The binder covers a surface made mostly of loops near the C-terminal end of its target, a DUF4240 domain-containing protein from Phaeodactylibacter. It is a helical minibinder of 65 residues, so any residue numbered higher than that belongs to the target. All structures and binding outcomes here are computed predictions, not laboratory measurements.

Target sequence: MSTAERKLRLTKILLETDDEATLQAVEHTLSEQHERLARYWDVIHALDWSKEGDDAAVLAPAIAQLSQFQEADILGFYDWFAGQLYHLDGRDYAEASVAEDESLSADLFLYARCAVLANGRTFYERVRANPALFPKDLYFDALLRLPEAAYEQRTGQPLPRAPKYIYETGFNVEGWGEESCAYSALEG

Starting binder: DKYYKLFRFLYRRDPEFRRWFDSNGYGALLQDDEQRDDALFRAIYEELRPELLARFGEYFSQLDR

Computed backbone of the complex, before any changes:
Amino acid sequence: MSTAERKLRLTKILLETDDEATLQAVEHTLSEQHERLARYWDVIHALDWSKEGDDAAVLAPAIAQLSQFQEADILGFYDWFAGQLYHLDGRDYAEASVAEDESLSADLFLYARCAVLANGRTFYERVRANPALFPKDLYFDALLRLPEAAYEQRTGQPLPRAPKYIYETGFNVEGWGEESCAYSALEG
Amino acid sequence: DKYYKLFRFLYRRDPEFRRWFDSNGYGALLQDDEQRDDALFRAIYEELRPELLARFGEYFSQLDR
């Protein structure tokens, strides 16, 4: 089922729903989701690019903001964060990320995906909608420390689990399709 | 190298997996990143497959594609 088909189906169900308690529960769920996503992007937007060149200084205000979340909400951010990287893991993004006379390793592609996420919601969503906009020669692997640093600052403990998405290059199988020839342009 | 990279990903990020993998005697293979032989990690996957799928199946089920 496509997203558009699912939206239409849900709209028809809601139009046929008269139970106020049910409608309020649905509204609450969607409102909570929207608020949660806004808080996640607010953390990304807290990165201090006036300190570019000093990764710890760039990350510090985002870490401070994320560490204010309750522990479970930091883990929710972690899963969302991993998901955003996972959703950029695909052939069209990887091909667009390669400068004309360069090769790109699997690890550098992960770092490039981190840079796309770090540039904020508007840029991330544009690249997701049009992979050709994926930038070349832009990397920010320091971003990978953000969830772990905030969790440690909040709790005094390391992250208690891996995230729900395996964001290493190549693990989003749907993003690479049946033709693994695009993988041959990336070193293993 | 998908087997090596998945084991490495979890070992670095999941304390429960790390403790379990250490208890099976294989943790040293990932502690210093000195062993990158994917065939070796594939063999370890096959040896430990029932417990990997039972305990960490959300990650390891995709290796059987």

The binder's first helix lies along the target's Ala162 to Phe171 stretch, and its fourth helix meets the same stretch. Each variant makes a change to the template, meaning the best design so far, and is compared with it.

Problem: The binder's Arg13, in the first helix, makes a backbone-to-backbone hydrogen bond with target Ala162, packs against Ala162 and Tyr167, and hydrogen-bonds to Tyr167. Does histidine in place of Arg13 compromise recognition of the target?

Solution: No, predicted recognition is about the same, and the template stays. Histidine keeps the Ala162 contacts but lets go of Tyr167, which suggests that arginine's hydrogen bond to that tyrosine is dispensable.

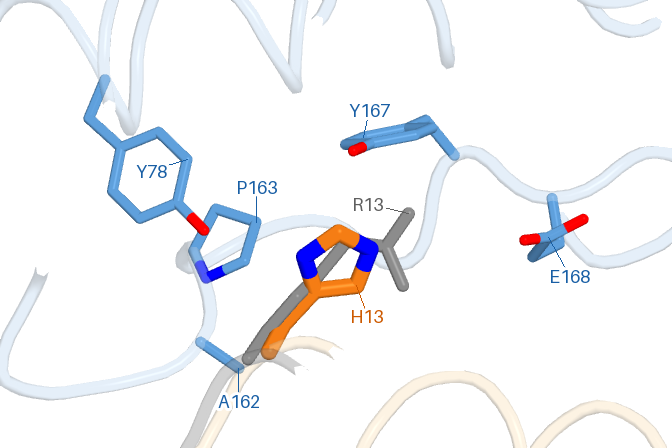
Histidine (orange) in place of Arg13 (gray), with target residues including Ala162 and Tyr167 in blue. Only one of the repeated predictions is pictured each time, with dashes for its possible hydrogen bonds; only those that persist from model to model count as bonds in the text.

Problem: Asp14, in the loop after the first helix, rests against target Arg161 and Ala162 and hydrogen-bonds to the Ala162 backbone. Is glutamate in place of Asp14 an improvement or a regression in predicted binding?

Solution: A regression, so it is dropped. Glutamate keeps the hydrogen bond and the Arg161 contact but no longer packs against Ala162, and binder Lys5 loses its hydrogen bond to target Gly188. The acidic group may fit less well on a longer arm.

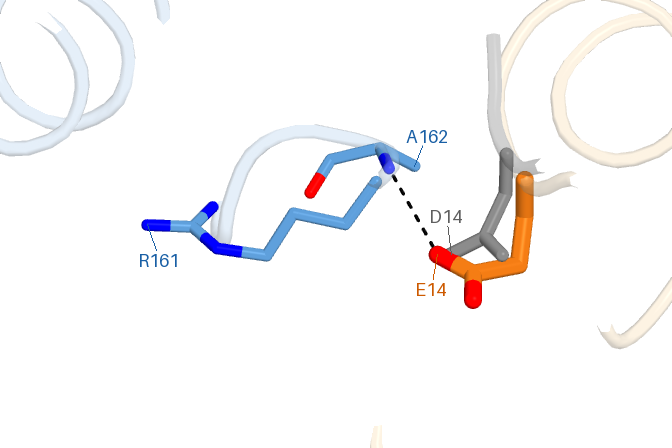
Glutamate in place of Asp14, beside target Arg161 and Ala162.

Problem: Lys5, in the first helix, hydrogen-bonds to the backbone of the target's last residue, Gly188. With arginine in place of Lys5, what would you anticipate for binding?

Solution: Essentially no predicted difference, and lysine stays. Arginine instead lies against Ala106 and Glu168 and hydrogen-bonds to the Thr169 backbone. Binder Arg36 gains a salt bridge with target Asp107 and binder Leu63 meets Phe171, while Asp14 loses its hydrogen bond to Ala162. Gains and losses may simply cancel.

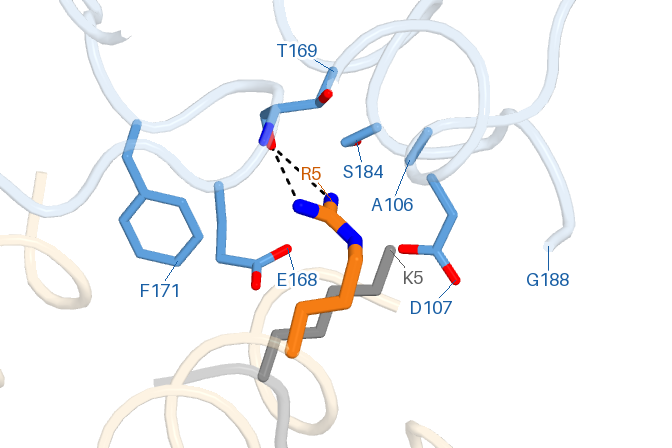
Arginine in place of Lys5, with target Ala106, Glu168, Thr169 and Gly188.

Problem: Glu58, in the fourth helix, has no lasting contact with the target. Does glutamine in place of Glu58 compromise recognition?

Solution: No, modelled recognition is essentially unaffected, and the template is retained. Glutamine makes no lasting contact either, so the charge here seems to matter little.

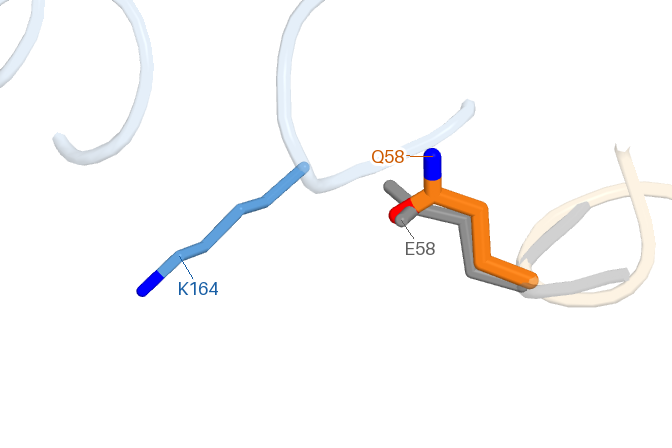
Glutamine in place of Glu58, shown with target Lys164.

Problem: Arg13 holds both Ala162 and Tyr167 of the target. Would glutamine in place of Arg13 improve or worsen predicted binding?

Solution: Neither; it performs on par and is not adopted. Glutamine keeps the Ala162 contacts and hydrogen-bonds to both Tyr78 and Tyr167, while Lys5 loses its bond to Gly188. Neither positive charge nor extra hydrogen bonding appears decisive at position 13.

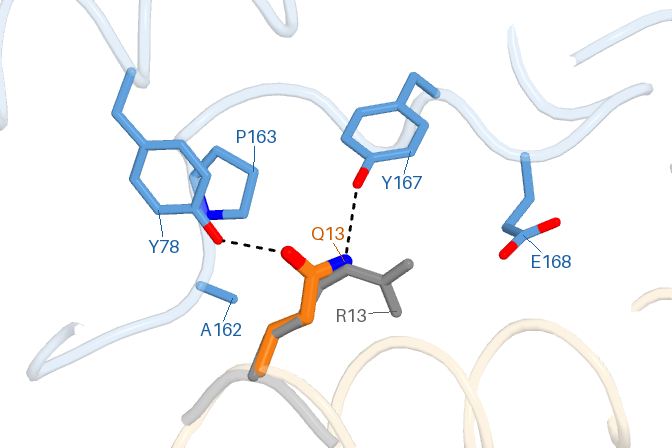
Glutamine in place of Arg13, with target Tyr78, Ala162 and Tyr167.

Problem: Phe9, in the first helix, packs against target Pro163, Ile166, Tyr167 and Glu168. What would you expect from methionine in place of Phe9?

Solution: A steep decline in predicted binding, so phenylalanine stays. The variant cannot be placed on the target with confidence, leaving no new contacts to read. Methionine is hydrophobic, but its flexible chain probably cannot stand in for a broad, rigid ring.

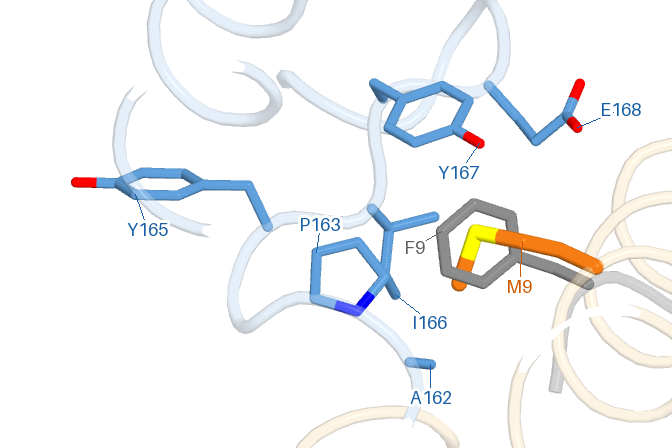
Methionine in place of Phe9, with target Pro163, Ile166, Tyr167 and Glu168.

Problem: Does isoleucine in place of Phe9, at that same patch from Pro163 to Glu168, compromise recognition?

Solution: Yes, predicted recognition is severely compromised, and the change is discarded. No reliable binding arrangement emerges. Isoleucine is shorter and branches next to the backbone, so it likely leaves much of the ring's space unfilled.

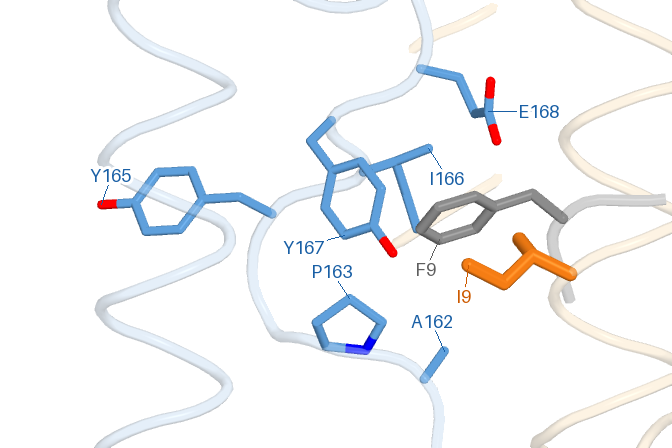
Isoleucine in place of Phe9, with target Pro163, Ile166, Tyr167 and Glu168.

Problem: Tyr59, in the fourth helix, hydrogen-bonds to the backbone of target Ala162 and Pro163 and packs against Ala162 and Ile166. Is aspartate in place of Tyr59 an improvement or a regression?

Solution: A large regression in predicted binding, so the template stands. The variant's position on the target is uncertain. Aspartate is probably too short to reach the backbone, and it brings a charge to where a ring covered hydrophobic Ile166.

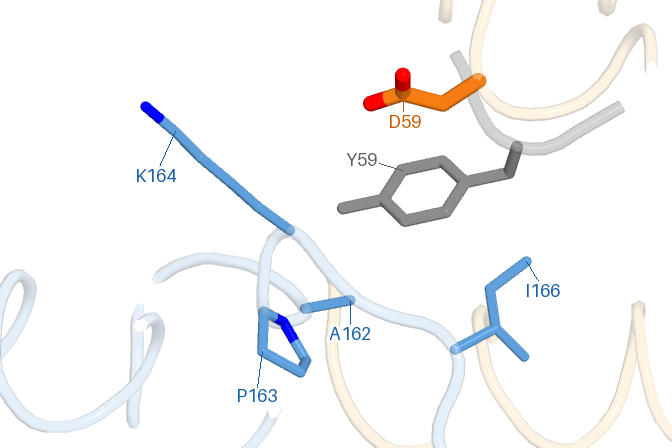
Aspartate in place of Tyr59, laid onto the earlier design's pose, near target Ala162, Pro163 and Ile166.

Problem: Tyr59 offers a ring to Ile166 and a hydroxyl to the target backbone. What would you anticipate with valine in place of Tyr59?

Solution: A decline in computed binding, and tyrosine stays. Again the complex cannot be modelled confidently. Valine is nonpolar, but it presumably lacks the reach, and its side chain cannot form hydrogen bonds.

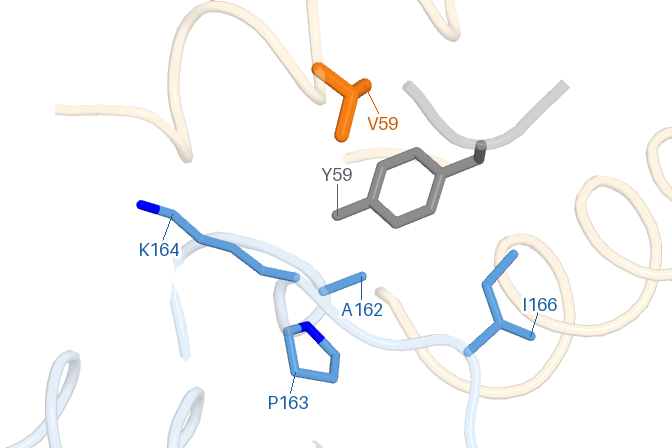
Valine in place of Tyr59, laid onto the earlier design's pose, near target Ala162, Pro163 and Ile166.

Problem: Lys2, at the start of the first helix, only grazes target Phe171. Does valine in place of Lys2 compromise recognition?

Solution: No, predicted recognition holds about level, and the template is unchanged. Valine settles against Phe171, while Lys5 loses its hydrogen bond to Gly188. A small hydrophobic contact at this edge seems to add little overall.

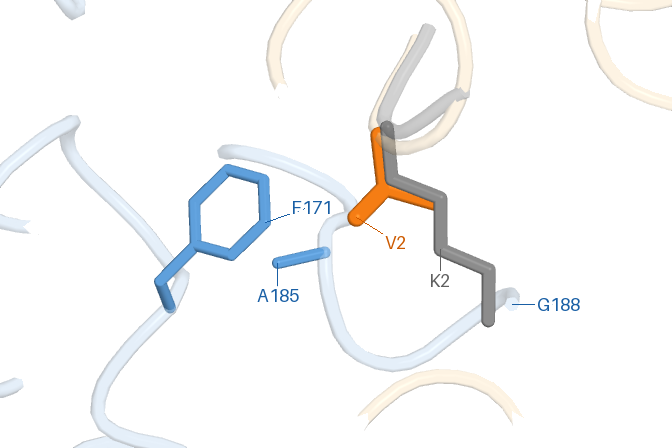
Valine in place of Lys2, with target Phe171, Ala185 and Gly188.

Problem: Asp14 touches target Arg161 and Ala162 and bonds to the latter's backbone. Does glutamine in place of Asp14 mean an improvement or a regression?

Solution: Neither; predicted binding is on par, and aspartate is kept. Glutamine touches only Arg161, and the bond from Lys5 to Gly188 is lost. Glutamate is similar in length and keeps more contacts yet fares worse, so neither length nor the contacts explain the difference.

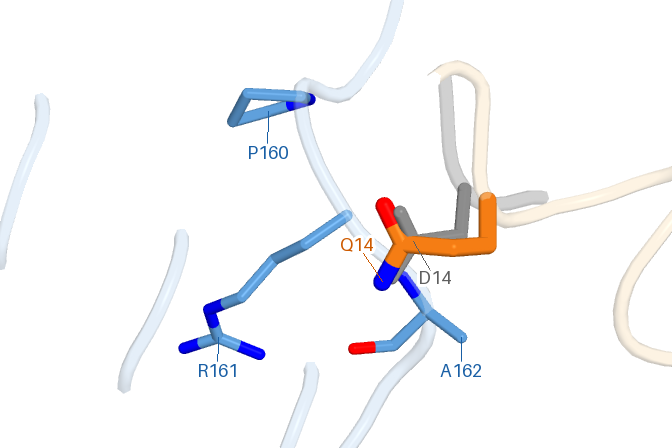
Glutamine in place of Asp14, with target Pro160, Arg161 and Ala162.

Problem: Arg8, in the first helix, forms a salt bridge with target Glu168. What outcome would you expect from leucine in place of Arg8?

Solution: Essentially no shift in predicted binding, so arginine remains. Leucine makes no persistent contact with the target. The salt bridge may be worth little because water competes for both charges.

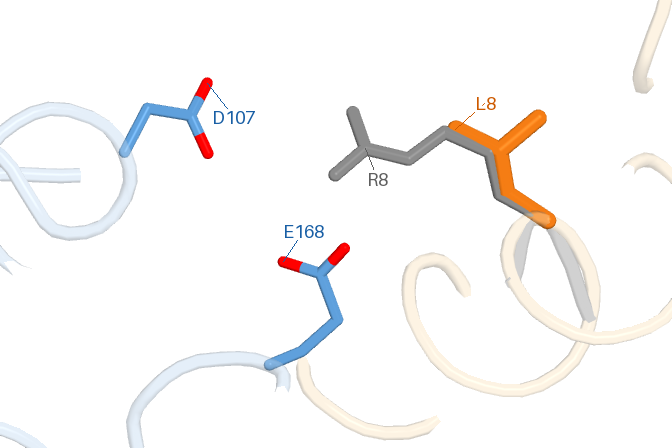
Leucine in place of Arg8, with target Asp107 and Glu168.

Problem: Arg13 packs against and hydrogen-bonds with both Ala162 and Tyr167 of the target. Does leucine in place of Arg13 compromise recognition?

Solution: No, predicted recognition improves, and this variant becomes the template. Leucine keeps the backbone hydrogen bond and the packing with Ala162, while giving up the Tyr167 contacts. Histidine does the same without a gain, so the contacts alone do not explain this. Leucine may be a better nonpolar partner for Ala162, or may steady the end of the helix.

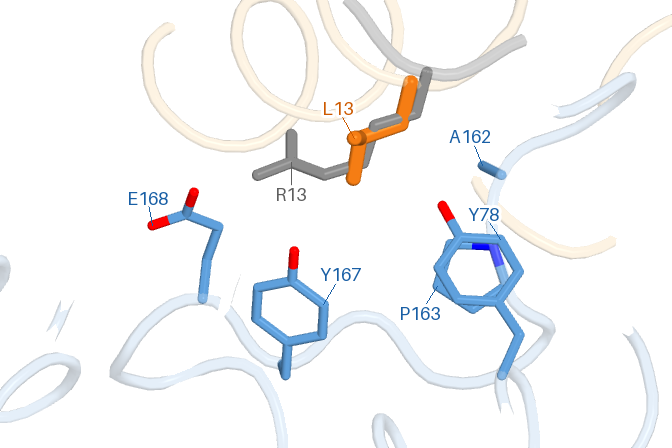
Leucine in place of Arg13, with target Ala162, Pro163 and Tyr167.

Problem: The template's Leu13 lies against target Ala162, and their backbones share a hydrogen bond. Is valine in place of Leu13 an improvement or a regression?

Solution: A large regression in predicted binding, so leucine stays. Valine touches Ala162 and Pro163, but the backbone hydrogen bond disappears. Neighbouring Asp14 now packs against Ala162 but also loses its hydrogen bond to it. Valine alone among the residues tried here branches next to the backbone, which may disturb the geometry those bonds need.

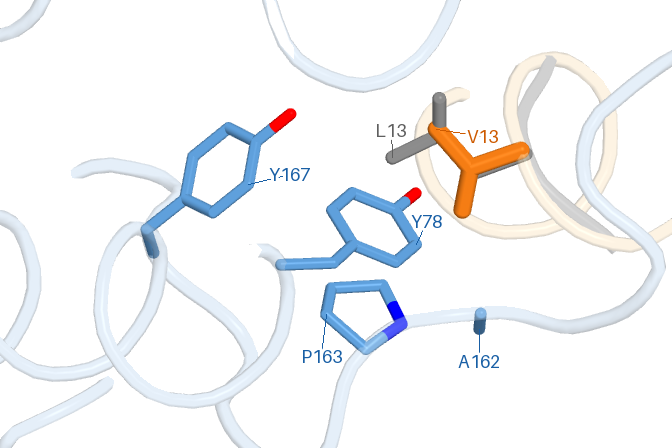
Valine in place of Leu13, with target Ala162, Pro163 and Tyr167.

Problem: Phe9 still sits among target Pro163, Ile166, Tyr167 and Glu168. What would you anticipate from leucine in place of Phe9?

Solution: A sharp decline in predicted binding, and the change is rejected. No dependable arrangement on the target is found. Together with methionine and isoleucine, this suggests that the site needs the ring's size and flat shape as well as its hydrophobicity.

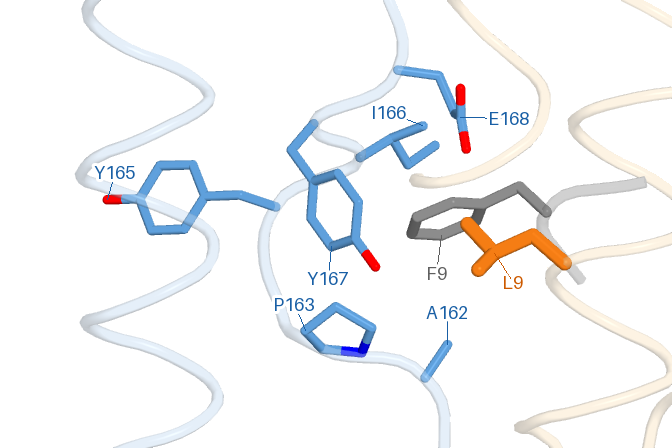
Leucine in place of Phe9, with target Pro163, Ile166, Tyr167 and Glu168.

Problem: Tyr59 links the target backbone at Ala162 and Pro163 with the side chain of Ile166. Does glutamate in place of Tyr59 compromise recognition?

Solution: Yes, modelled recognition is compromised, and tyrosine is retained. Glutamate reaches Ile166 but loses the hydrogen bonds and the Ala162 packing, and Asp14 loses its bond to Ala162 too. A carboxylate cannot donate to backbone carbonyls as a hydroxyl can, which probably contributes.

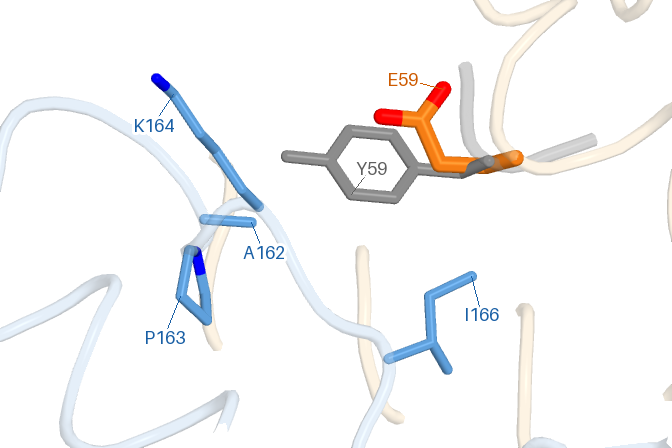
Glutamate in place of Tyr59, with target Ala162, Pro163 and Ile166.

Problem: In the current template, Lys5 rests against target Phe171. Is methionine in place of Lys5 an improvement or a regression?

Solution: An improvement in predicted binding, and the change is carried forward. Methionine packs against Glu168, and binder Arg36 gains a salt bridge with target Asp107. Arginine at position 5 produced both contacts on the earlier template without a gain, so they are unlikely to be the whole reason. An uncharged chain may simply be easier to bury here.

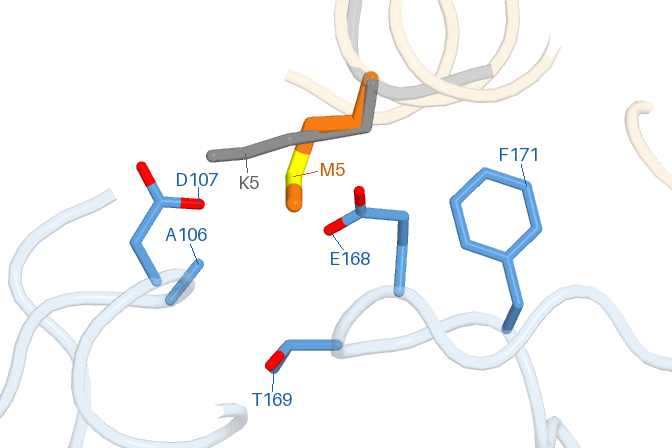
Methionine in place of Lys5, with target Asp107, Glu168 and Phe171.

The best design overall has leucine in place of Arg13 and methionine in place of Lys5. It is predicted to bind far better than the starting design, and its interface is modelled with confidence.

Final binder: DKYYMLFRFLYRLDPEFRRWFDSNGYGALLQDDEQRDDALFRAIYEELRPELLARFGEYFSQLDR

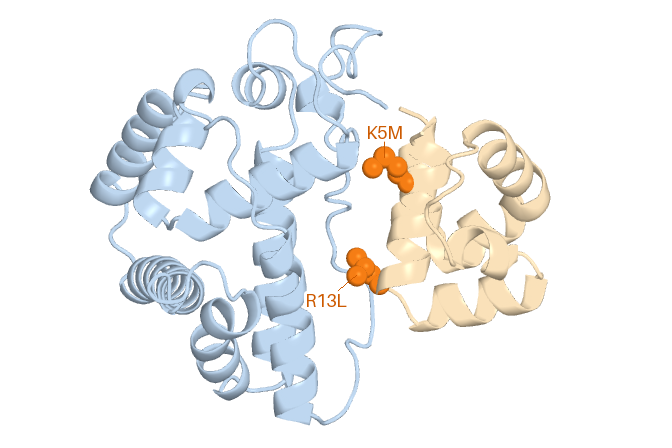
The whole final complex, with the target pale blue, the binder pale orange and the side chains that differ from the start as orange spheres.

The predictions favor a binder that grips the target's Ala162 to Glu168 stretch with aromatic side chains and hydrogen bonds to its backbone. Binder Phe9 and Tyr59 carry the interface: the first sets a flat ring among Pro163, Ile166, Tyr167 and Glu168, while the second covers Ile166 and bonds to the backbone of Ala162 and Pro163. Position 13 does best with leucine, which preserves the backbone bond to Ala162 and in the final model also touches Tyr167. Position 5 favors methionine against Glu168.

Around this core, binder Leu6 and Leu63 cover target Phe171, and Arg8 and Arg36 meet the acidic patch of Asp107 and Glu168. The changes tried at positions 2, 8 and 58 make little predicted difference. The predictions argue against aliphatic side chains at 9, small or acidic ones at 59, valine at 13 and glutamate at 14.